Client: A tyrosine stands out at this site, the only one in my target, an HPt domain-containing protein from Gammaproteobacteria. I want to understand what a 76-residue minibinder needs against the helices around it.

The target sequence is: MANSAVTPTLDIQMLAHLEKTVGHEIIQFVIQQFLEYAPQQLQALQNSLKNSDLETLSQQAHQFKGESLQIGANQLGSLCDQLENFAEAGQLEAASAHLVKLEPEILRLKAALSQVNNDD

The starting binder is: MSEFLLRLDDDDEEAVEEAIDFLRKFLRYIRRKRGGEPVDDEEFEEFEAFRNSPNMGSDIIFILRKIMRIIARRRQ

The predicted pose of the binder on its target:
């Protein structure tokens, strides 16, 4: 059976290119700030779902998708894209069930970044 | 802070270099403060205001986005 393409948790080549431009310390700081920022974004998404505010949910998911992709967090970006799609389709229960996937992916991203740091 | 972010909208390479320089200085400030070292009052005010800004995280990500555009353009 052919393997499907797997969306990686972190695009390491993209981070290596950024590191050459800005230096290791800035990349580490930026990634650390993103990981501290991500729980706030998750909470904002949860609040919009709780309020049944699908328009705000869609906007927040779109923003978080863009932010995730900018640092190479491609799997988290993909999850945000799917959440945006559920919100735009008016599928509140599907969006709620899907949103629970974001926190584990944020934890996987944190673990992946820790492994990059250990190679130093 | 706000002013060089506005120039980043134009993909201005000088503005990107200024943003990188700002972040490097900000990281030095954070390290010195964690180490208990005295910092220059004028430098301290600017970086402490940024550190306490509710927009710090999104501003840093915005700067990163612009850096990526410059990297992509240089490869063409």
């Amino acid at each position: 059976m052919a393997n499907s393409a797997v969306t990686p948790t972190l695009d390491i080549q993209m981070l290596a290119h950024l590191e050459k431009t800005v230096g290791h310390e800035i990349i580490q700081f930026v990634i650390q700030q993103f990981l501290e920022y991500a729980p706030q974004q998750l909470q904002a998404l949860q609040n919009s779902l709780k309020n049944s505010d699908l328009e705000t949910l869609s906007q927040q998911a779109h923003q978080f998708k863009g932010e995730s992709l900018q640092i190479g967090a491609n799997q988290l970006g993909s999850l945000c894209d799917q959440l945006e799609n559920f919100a735009e389709a008016g599928q509140l229960e599907a969006a709620s069930a899907h949103l629970v996937k974001l926190e584990p992916e944020i934890l996987r991203l944190k673990a992946a970044l820790s492994q990059v740091n250990n190679d130093d | 802070m706000s002013e060089f972010l506005l120039r980043l909208d134009d993909d201005d390479e000088e503005a990107v270099e200024e943003a990188i320089d700002f972040l490097r200085k900000f990281l030095r400030y954070i390290r010195r403060k964690r180490g208990g070292e005295p910092v220059d009052d004028e430098e301290f005010e600017e970086f402490e205001a940024f550190r306490n800004s509710p927009n710090m995280g999104s501003d840093i990500i915005f700067i990163l986005r612009k850096i990526m555009r410059i990297i992509a353009r240089r490869r063409q």

Consultant: Every structure and outcome here comes from a computer prediction, with nothing measured in a lab. Each variant is compared with the baseline, the best design so far. That is initially your starting binder, which has no reliable placement on the target.

Client: Is this binder improved by I60L, I61L and M68V?

Consultant: It appears not; predicted binding hardly changes. All three mutations exchange one hydrophobic side chain for another on binder helix 4. The placement stays uncertain, so there are no contacts to interpret, and the start remains the baseline.

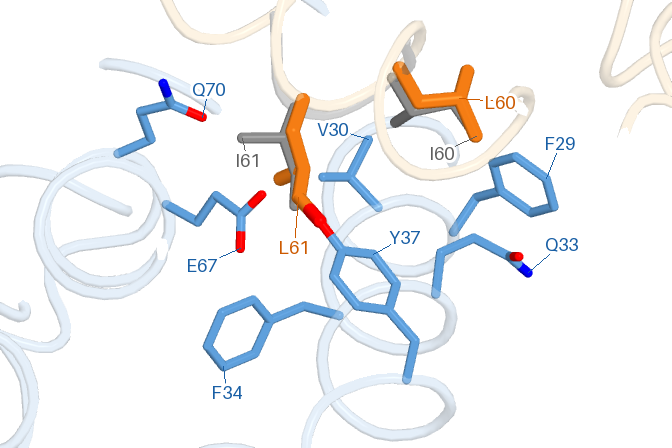
I61L and I60L, with old side chains in gray, new ones in orange, and target residues including Val30, Glu67 and Gln70 in blue. Each close-up shows one of several predicted models, with close polar atoms joined by dashes; the text follows the consensus of the predictions, so the two can differ.

Client: Describe how the variant with G57M, R65H and M68V binds compared with the baseline.

Consultant: It is predicted to bind far more tightly and becomes the baseline. Helix 4 now has a definite seat. Binder Met57 lies against the target's Gln33, Phe34, Glu67 and that tyrosine, Tyr37. Binder His65 meets target Leu18 and Gln70, hydrogen-bonding to the latter's backbone, while binder Val68 rests on target Leu18 and Thr21. Methionine plausibly fills space that glycine leaves empty, but the mutations arrive together and share the credit.

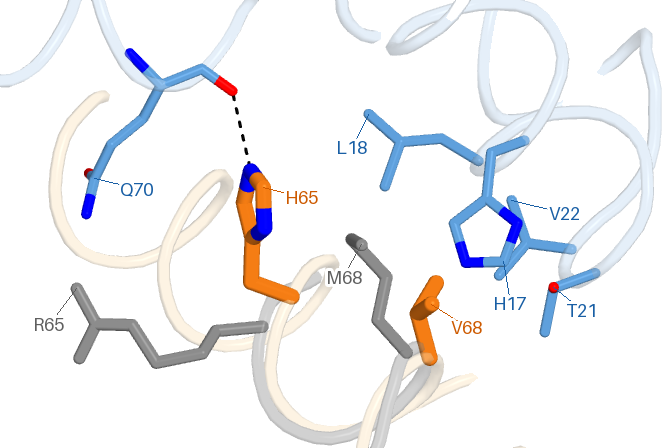
M68V and R65H near target Leu18, Thr21 and Gln70, with the old binder laid onto the new pose.

Client: If L64F were made, would binding suffer?

Consultant: Yes, predicted binding suffers badly, so leucine stays. On helix 4, binder Leu64 fits against target Leu18, Val22 and Ile27. Phenylalanine trades Val22 for target Val30, and binder Ser58 loses its hydrogen bonds to target Glu67. New contacts form elsewhere, which suggests that the bulky ring shifts the helix into a poorer fit.

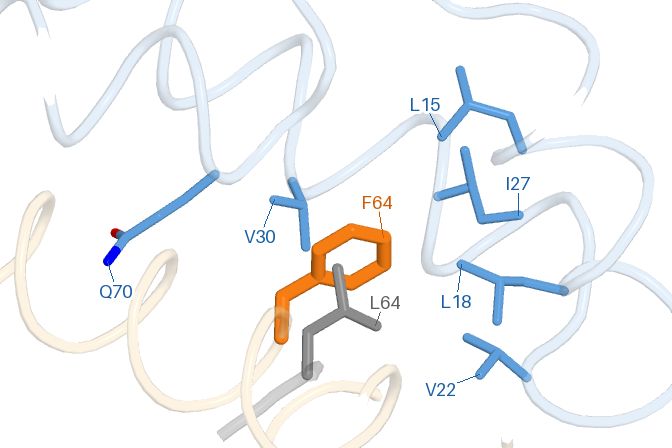
L64F among target Leu18, Val22, Ile27 and Val30.

Client: Does I61L give the target a stronger partner than the baseline?

Consultant: Yes, a stronger one in the prediction, and it is carried forward. Either side chain on helix 4 lies against target Glu67 and Gln70, so the contacts alone don't explain the gain. Leucine branches farther from the backbone and generally suits helices better, which may help.

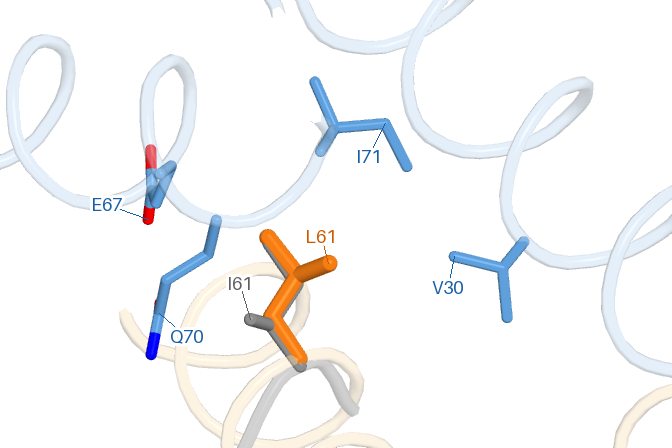
I61L beside target Val30, Glu67, Gln70 and Ile71.

Client: Is L27I with M56Y and I60L something I'd regret ordering?

Consultant: Not really; expected binding is about the same, and the baseline stands. On helix 2, binder residue 27 keeps target Phe29 and swaps Glu25 for Ile26. On helix 4, Tyr56 hydrogen-bonds to target Gln33, which methionine only grazes, and binder Leu60 reaches it too. Losses elsewhere, including binder Pro54's backbone hydrogen bond to target Gln63, may offset those additions.

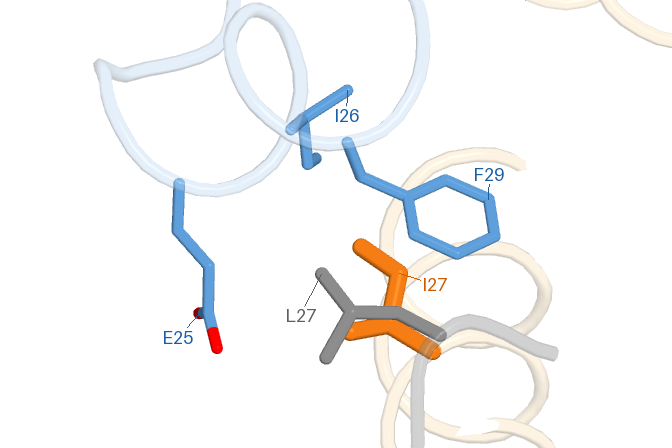
L27I beside target Glu25, Ile26 and Phe29.

Client: How's binding affected by R34H, M56Y and H65W?

Consultant: Negatively, by the prediction, so none is kept. Binder Arg34 on helix 2 forms a salt bridge with target Glu36, whereas the shorter, mostly neutral histidine finds no lasting partner. Binder Trp65 keeps the old contacts and adds target Met14, and binder Tyr56 again bonds to target Gln33. The lost charge pair is a reasonable suspect, though it isn't tested alone.

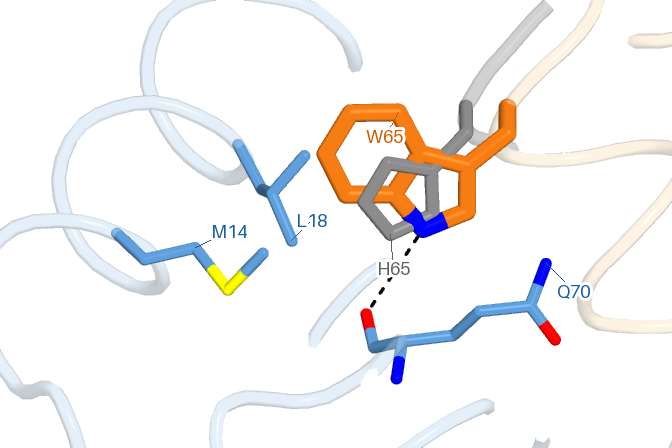
H65W beside target Met14, Leu18 and Gln70.

Client: Is the binder improved by L23W, L27M and I60W?

Consultant: It appears not; modelled binding worsens sharply. On helix 2, Trp23 and Met27 both lean on target Ile26. On helix 4, Trp60 meets target Phe29 in place of Val30, which isoleucine covers. Two tryptophans may be too much bulk here, but no single mutation can be blamed.

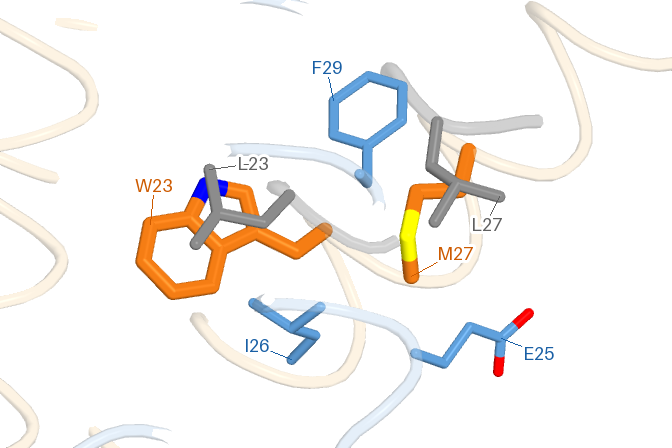
L27M and L23W near target Glu25, Ile26 and Phe29.

Client: Describe how the I71V variant compares with the baseline.

Consultant: It is predicted to bind much as the baseline does and isn't adopted. Binder residue 71, late in helix 4, touches target Thr21 either way, so isoleucine's extra carbon seems dispensable.

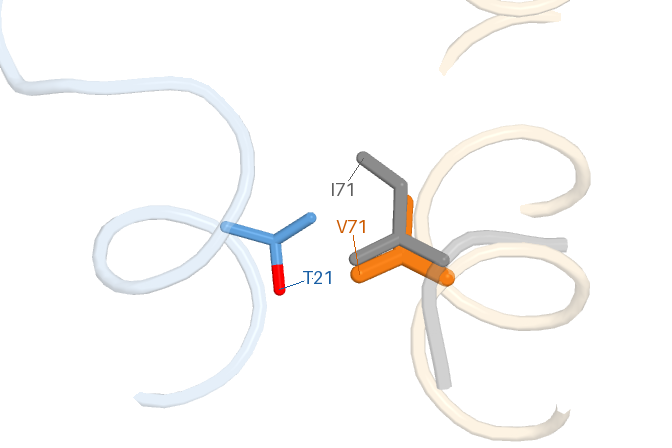
I71V next to target Thr21.

Client: If I60L were made alone, would binding suffer?

Consultant: No, it is expected to hold steady, and isoleucine stays. Binder Leu60 keeps target Val30 and adds Gln33, while binder Leu64 slips off target Leu18. Either isomer seems to serve at position 60.

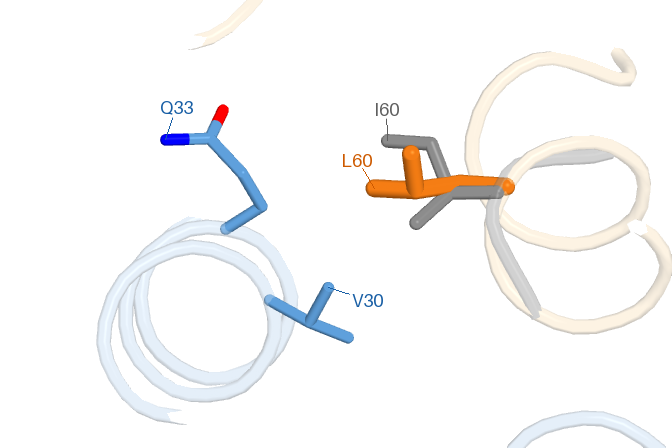
I60L beside target Val30 and Gln33.

Client: Does F26H give the target a stronger partner?

Consultant: No, a weaker one, as computed. Binder residue 26 on helix 2 still meets target Phe29, and binder Ile60 now does too, so no lost contact explains it. The smaller, more polar histidine ring is probably a poorer match for that hydrophobic side chain.

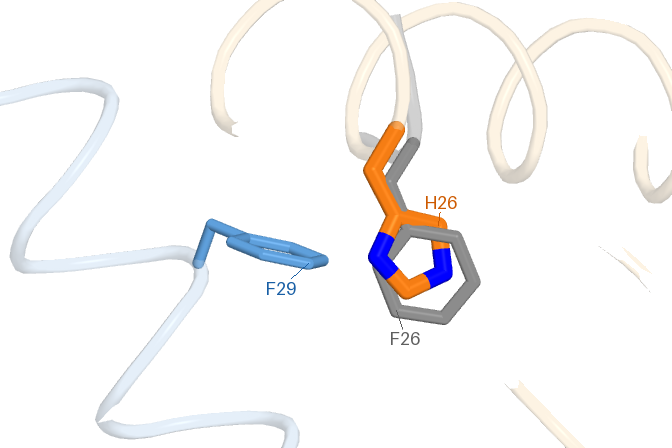
F26H next to target Phe29.

Client: Would I regret ordering F26W, I30N and M57A together?

Consultant: Probably; predicted binding gets far worse, and the binder no longer has a trustworthy placement. In the baseline, binder Phe26 and Ile30 sit against target Phe29, and binder Met57 occupies the patch by target Phe34 and Tyr37. Disturbing both areas at once may be the cause, though each mutation's share is unknown.

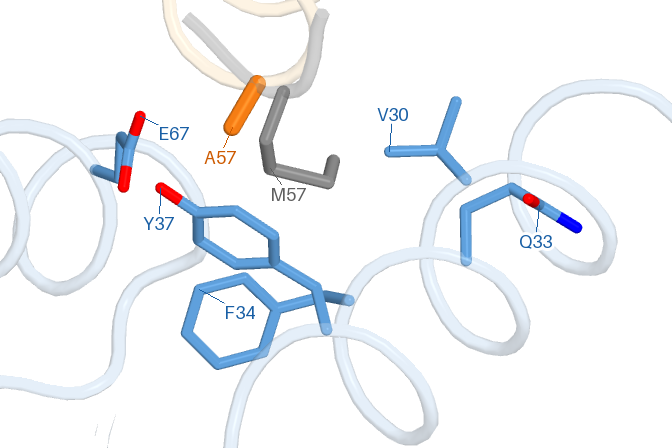
M57A near target Gln33, Phe34, Tyr37 and Glu67, with the variant laid onto the earlier design's pose.

Client: How's binding affected by L27V with M57T?

Consultant: Very negatively, in the prediction. Binder Thr57 retains only target Tyr37, giving up Gln33, Phe34 and Glu67. The salt bridge to target Glu36 and the hydrogen bond to target Gln63 also disappear. Binder Val27 keeps leucine's partners and adds target Ile26. I suspect threonine is too short to replace methionine, but valine may contribute.

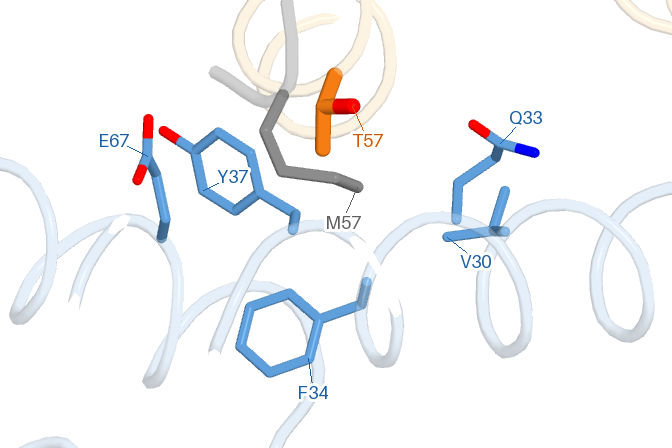
M57T among target Gln33, Phe34, Tyr37 and Glu67.

Client: Is the binder improved by R24L?

Consultant: It appears not; computed binding stays level, and arginine remains. Both side chains reach from helix 2 to target Ile26, suggesting that this contact relies on arginine's carbon chain more than its charge.

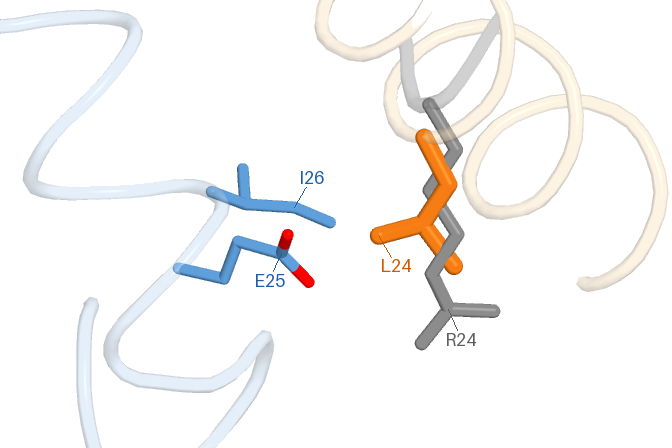
R24L beside target Glu25 and Ile26.

Client: Describe how the variant with I70L and A72D binds.

Consultant: About as the baseline does, by the prediction, so neither is retained. On helix 4, residue 70 makes no lasting target contact in either form. Binder Asp72 touches and hydrogen-bonds to target His17, which alanine doesn't engage, yet no benefit shows.

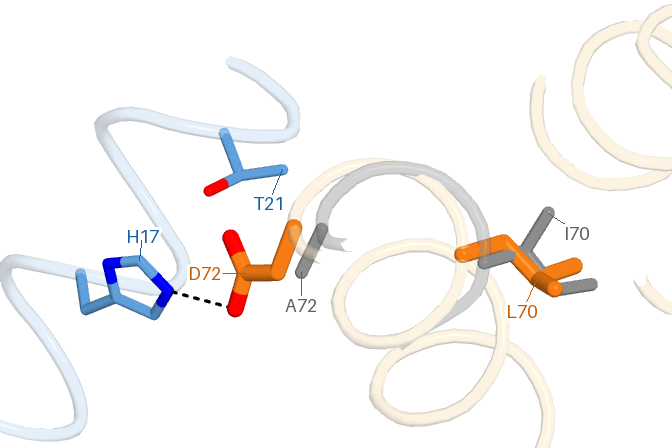
A72D and I70L, with target His17 and Thr21.

Client: If F26Y were made, would binding suffer?

Consultant: No, modelled binding holds steady, and the baseline is unchanged. Binder Tyr26 rests on target Phe29 as phenylalanine does, and binder His65 gains target Met14. Taken with the histidine result, this suggests that a six-membered aromatic ring suits the position, with or without a hydroxyl.

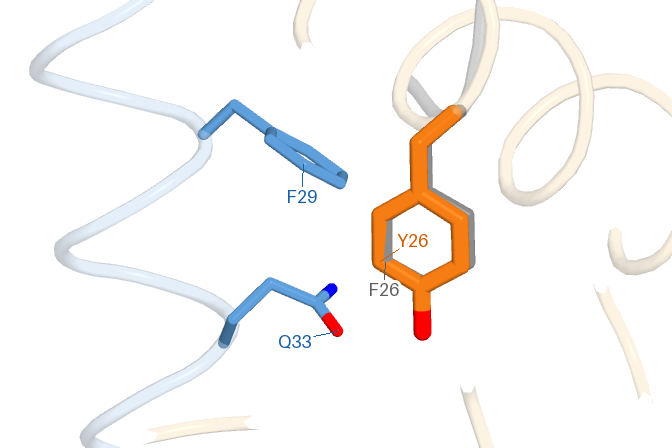
F26Y beside target Phe29 and Gln33.

Client: Does L23V make a stronger partner for the target?

Consultant: No, it is predicted to make a weaker one. Binder Leu23 only brushes target Ile26 and Phe29, and valine sits more firmly on Ile26. However, binder Arg24 loses target Ile26, and binder Leu64 loses target Leu18 and Ile27. A residue at the edge may therefore influence how both helices sit.

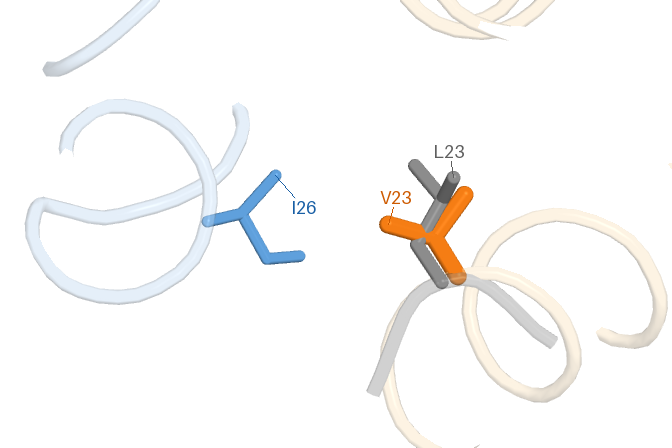
L23V next to target Ile26.

Client: Is L27V with P54S an order I'd regret?

Consultant: Probably; expected binding gets worse. Binder Val27 again adds target Ile26. In a binder loop, Ser54 only skims target Gln63, losing proline's backbone hydrogen bond, and helix 4 sheds contacts with target Leu18, Thr21 and Ile27. A looser loop or valine's weaker preference for helices could be responsible; neither is tested alone.

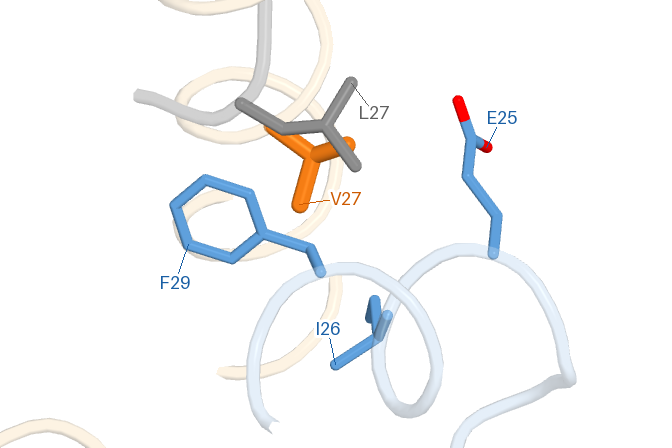
L27V beside target Glu25, Ile26 and Phe29.

Client: How's binding affected by I30T and I67S?

Consultant: Positively, according to the prediction, and both join the baseline. On helix 2, Thr30 stays against target Phe29 as isoleucine does. On helix 4, Ser67 gives up isoleucine's contact with target Val22, while binder His65 gains target Met14. These contacts don't clearly explain the gain. Smaller side chains may let the helices settle better, but the credit belongs to the pair.

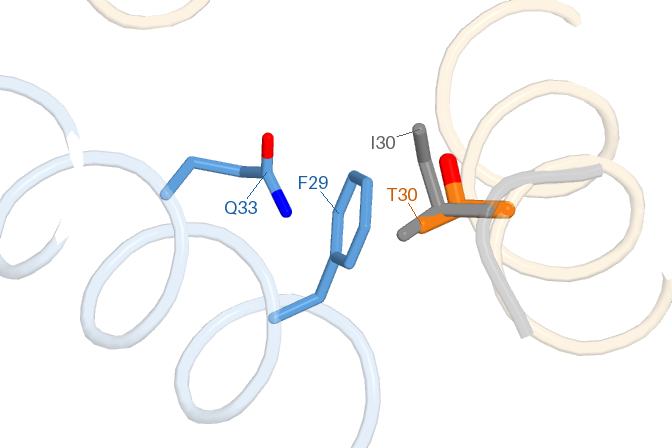
I30T beside target Phe29 and Gln33.

Client: Is this baseline improved by A72D alone?

Consultant: It appears not; predicted binding is essentially unchanged, so alanine stays. Binder Asp72 again hydrogen-bonds to target His17. At the rim of an interface, such a bond may do little more than replace bonds to water.

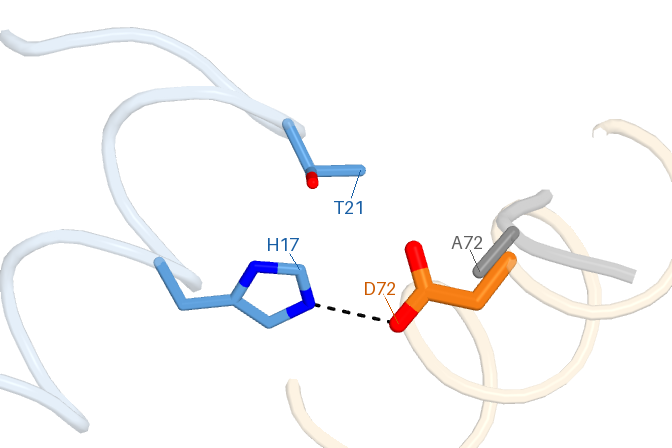
A72D near target His17 and Thr21.

Client: Which design comes out best overall?

Consultant: The one carrying I30T, G57M, I61L, R65H, I67S and M68V. It is predicted to bind far better than the start, with a confidently modelled interface.

Its sequence is: MSEFLLRLDDDDEEAVEEAIDFLRKFLRYTRRKRGGEPVDDEEFEEFEAFRNSPNMMSDILFILHKSVRIIARRRQ

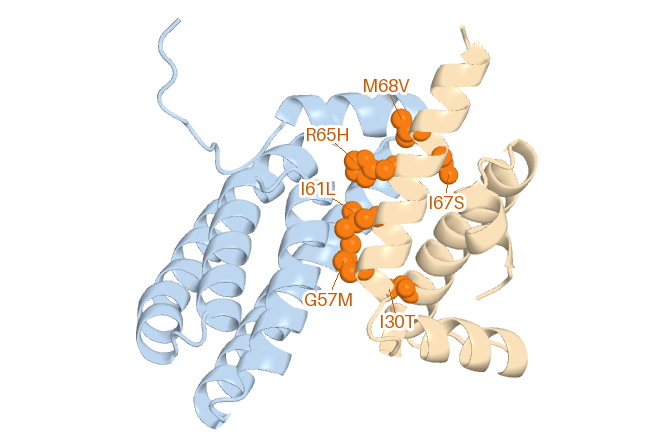
The whole final complex, with the target in pale blue, the binder in pale orange and side chains that differ from the start as orange spheres.

Client: What does this target want from a binder?

Consultant: The predictions favor a largely hydrophobic face on two helices. On binder helix 4, they favor a long, flexible Met57 against target Phe34 and Tyr37, Leu61 beside target Glu67, Gln70 and Ile71, and Leu64 against target Leu18, Val22 and Ile27. Binder His65 supplies a ring that can hydrogen-bond to the backbone of target Gln70, and a compact binder Val68 covers target Leu18 and Thr21. Binder position 60 accepts isoleucine or leucine, and 71 isoleucine or valine.

On helix 2, they favor surrounding target Phe29 with phenylalanine or tyrosine at binder position 26, alongside Leu27 and Thr30, the latter introduced together with Ser67. Polar contacts complete the modelled interface: binder Arg31 and Arg34 pair with target Glu25 and Glu36, binder Ser58 bonds to target Glu67, and the backbone of binder Pro54 bonds to target Gln63.

The predictions argue against Phe64, His26 and Val23 in the binder, each unfavorable alone. With less certainty, since these come in combinations, they also discourage shortening Met57, putting tryptophan at 23 or 60 or valine at 27, and replacing Arg34 or Pro54. They favor side chains of a fitting size and shape over simply adding contacts.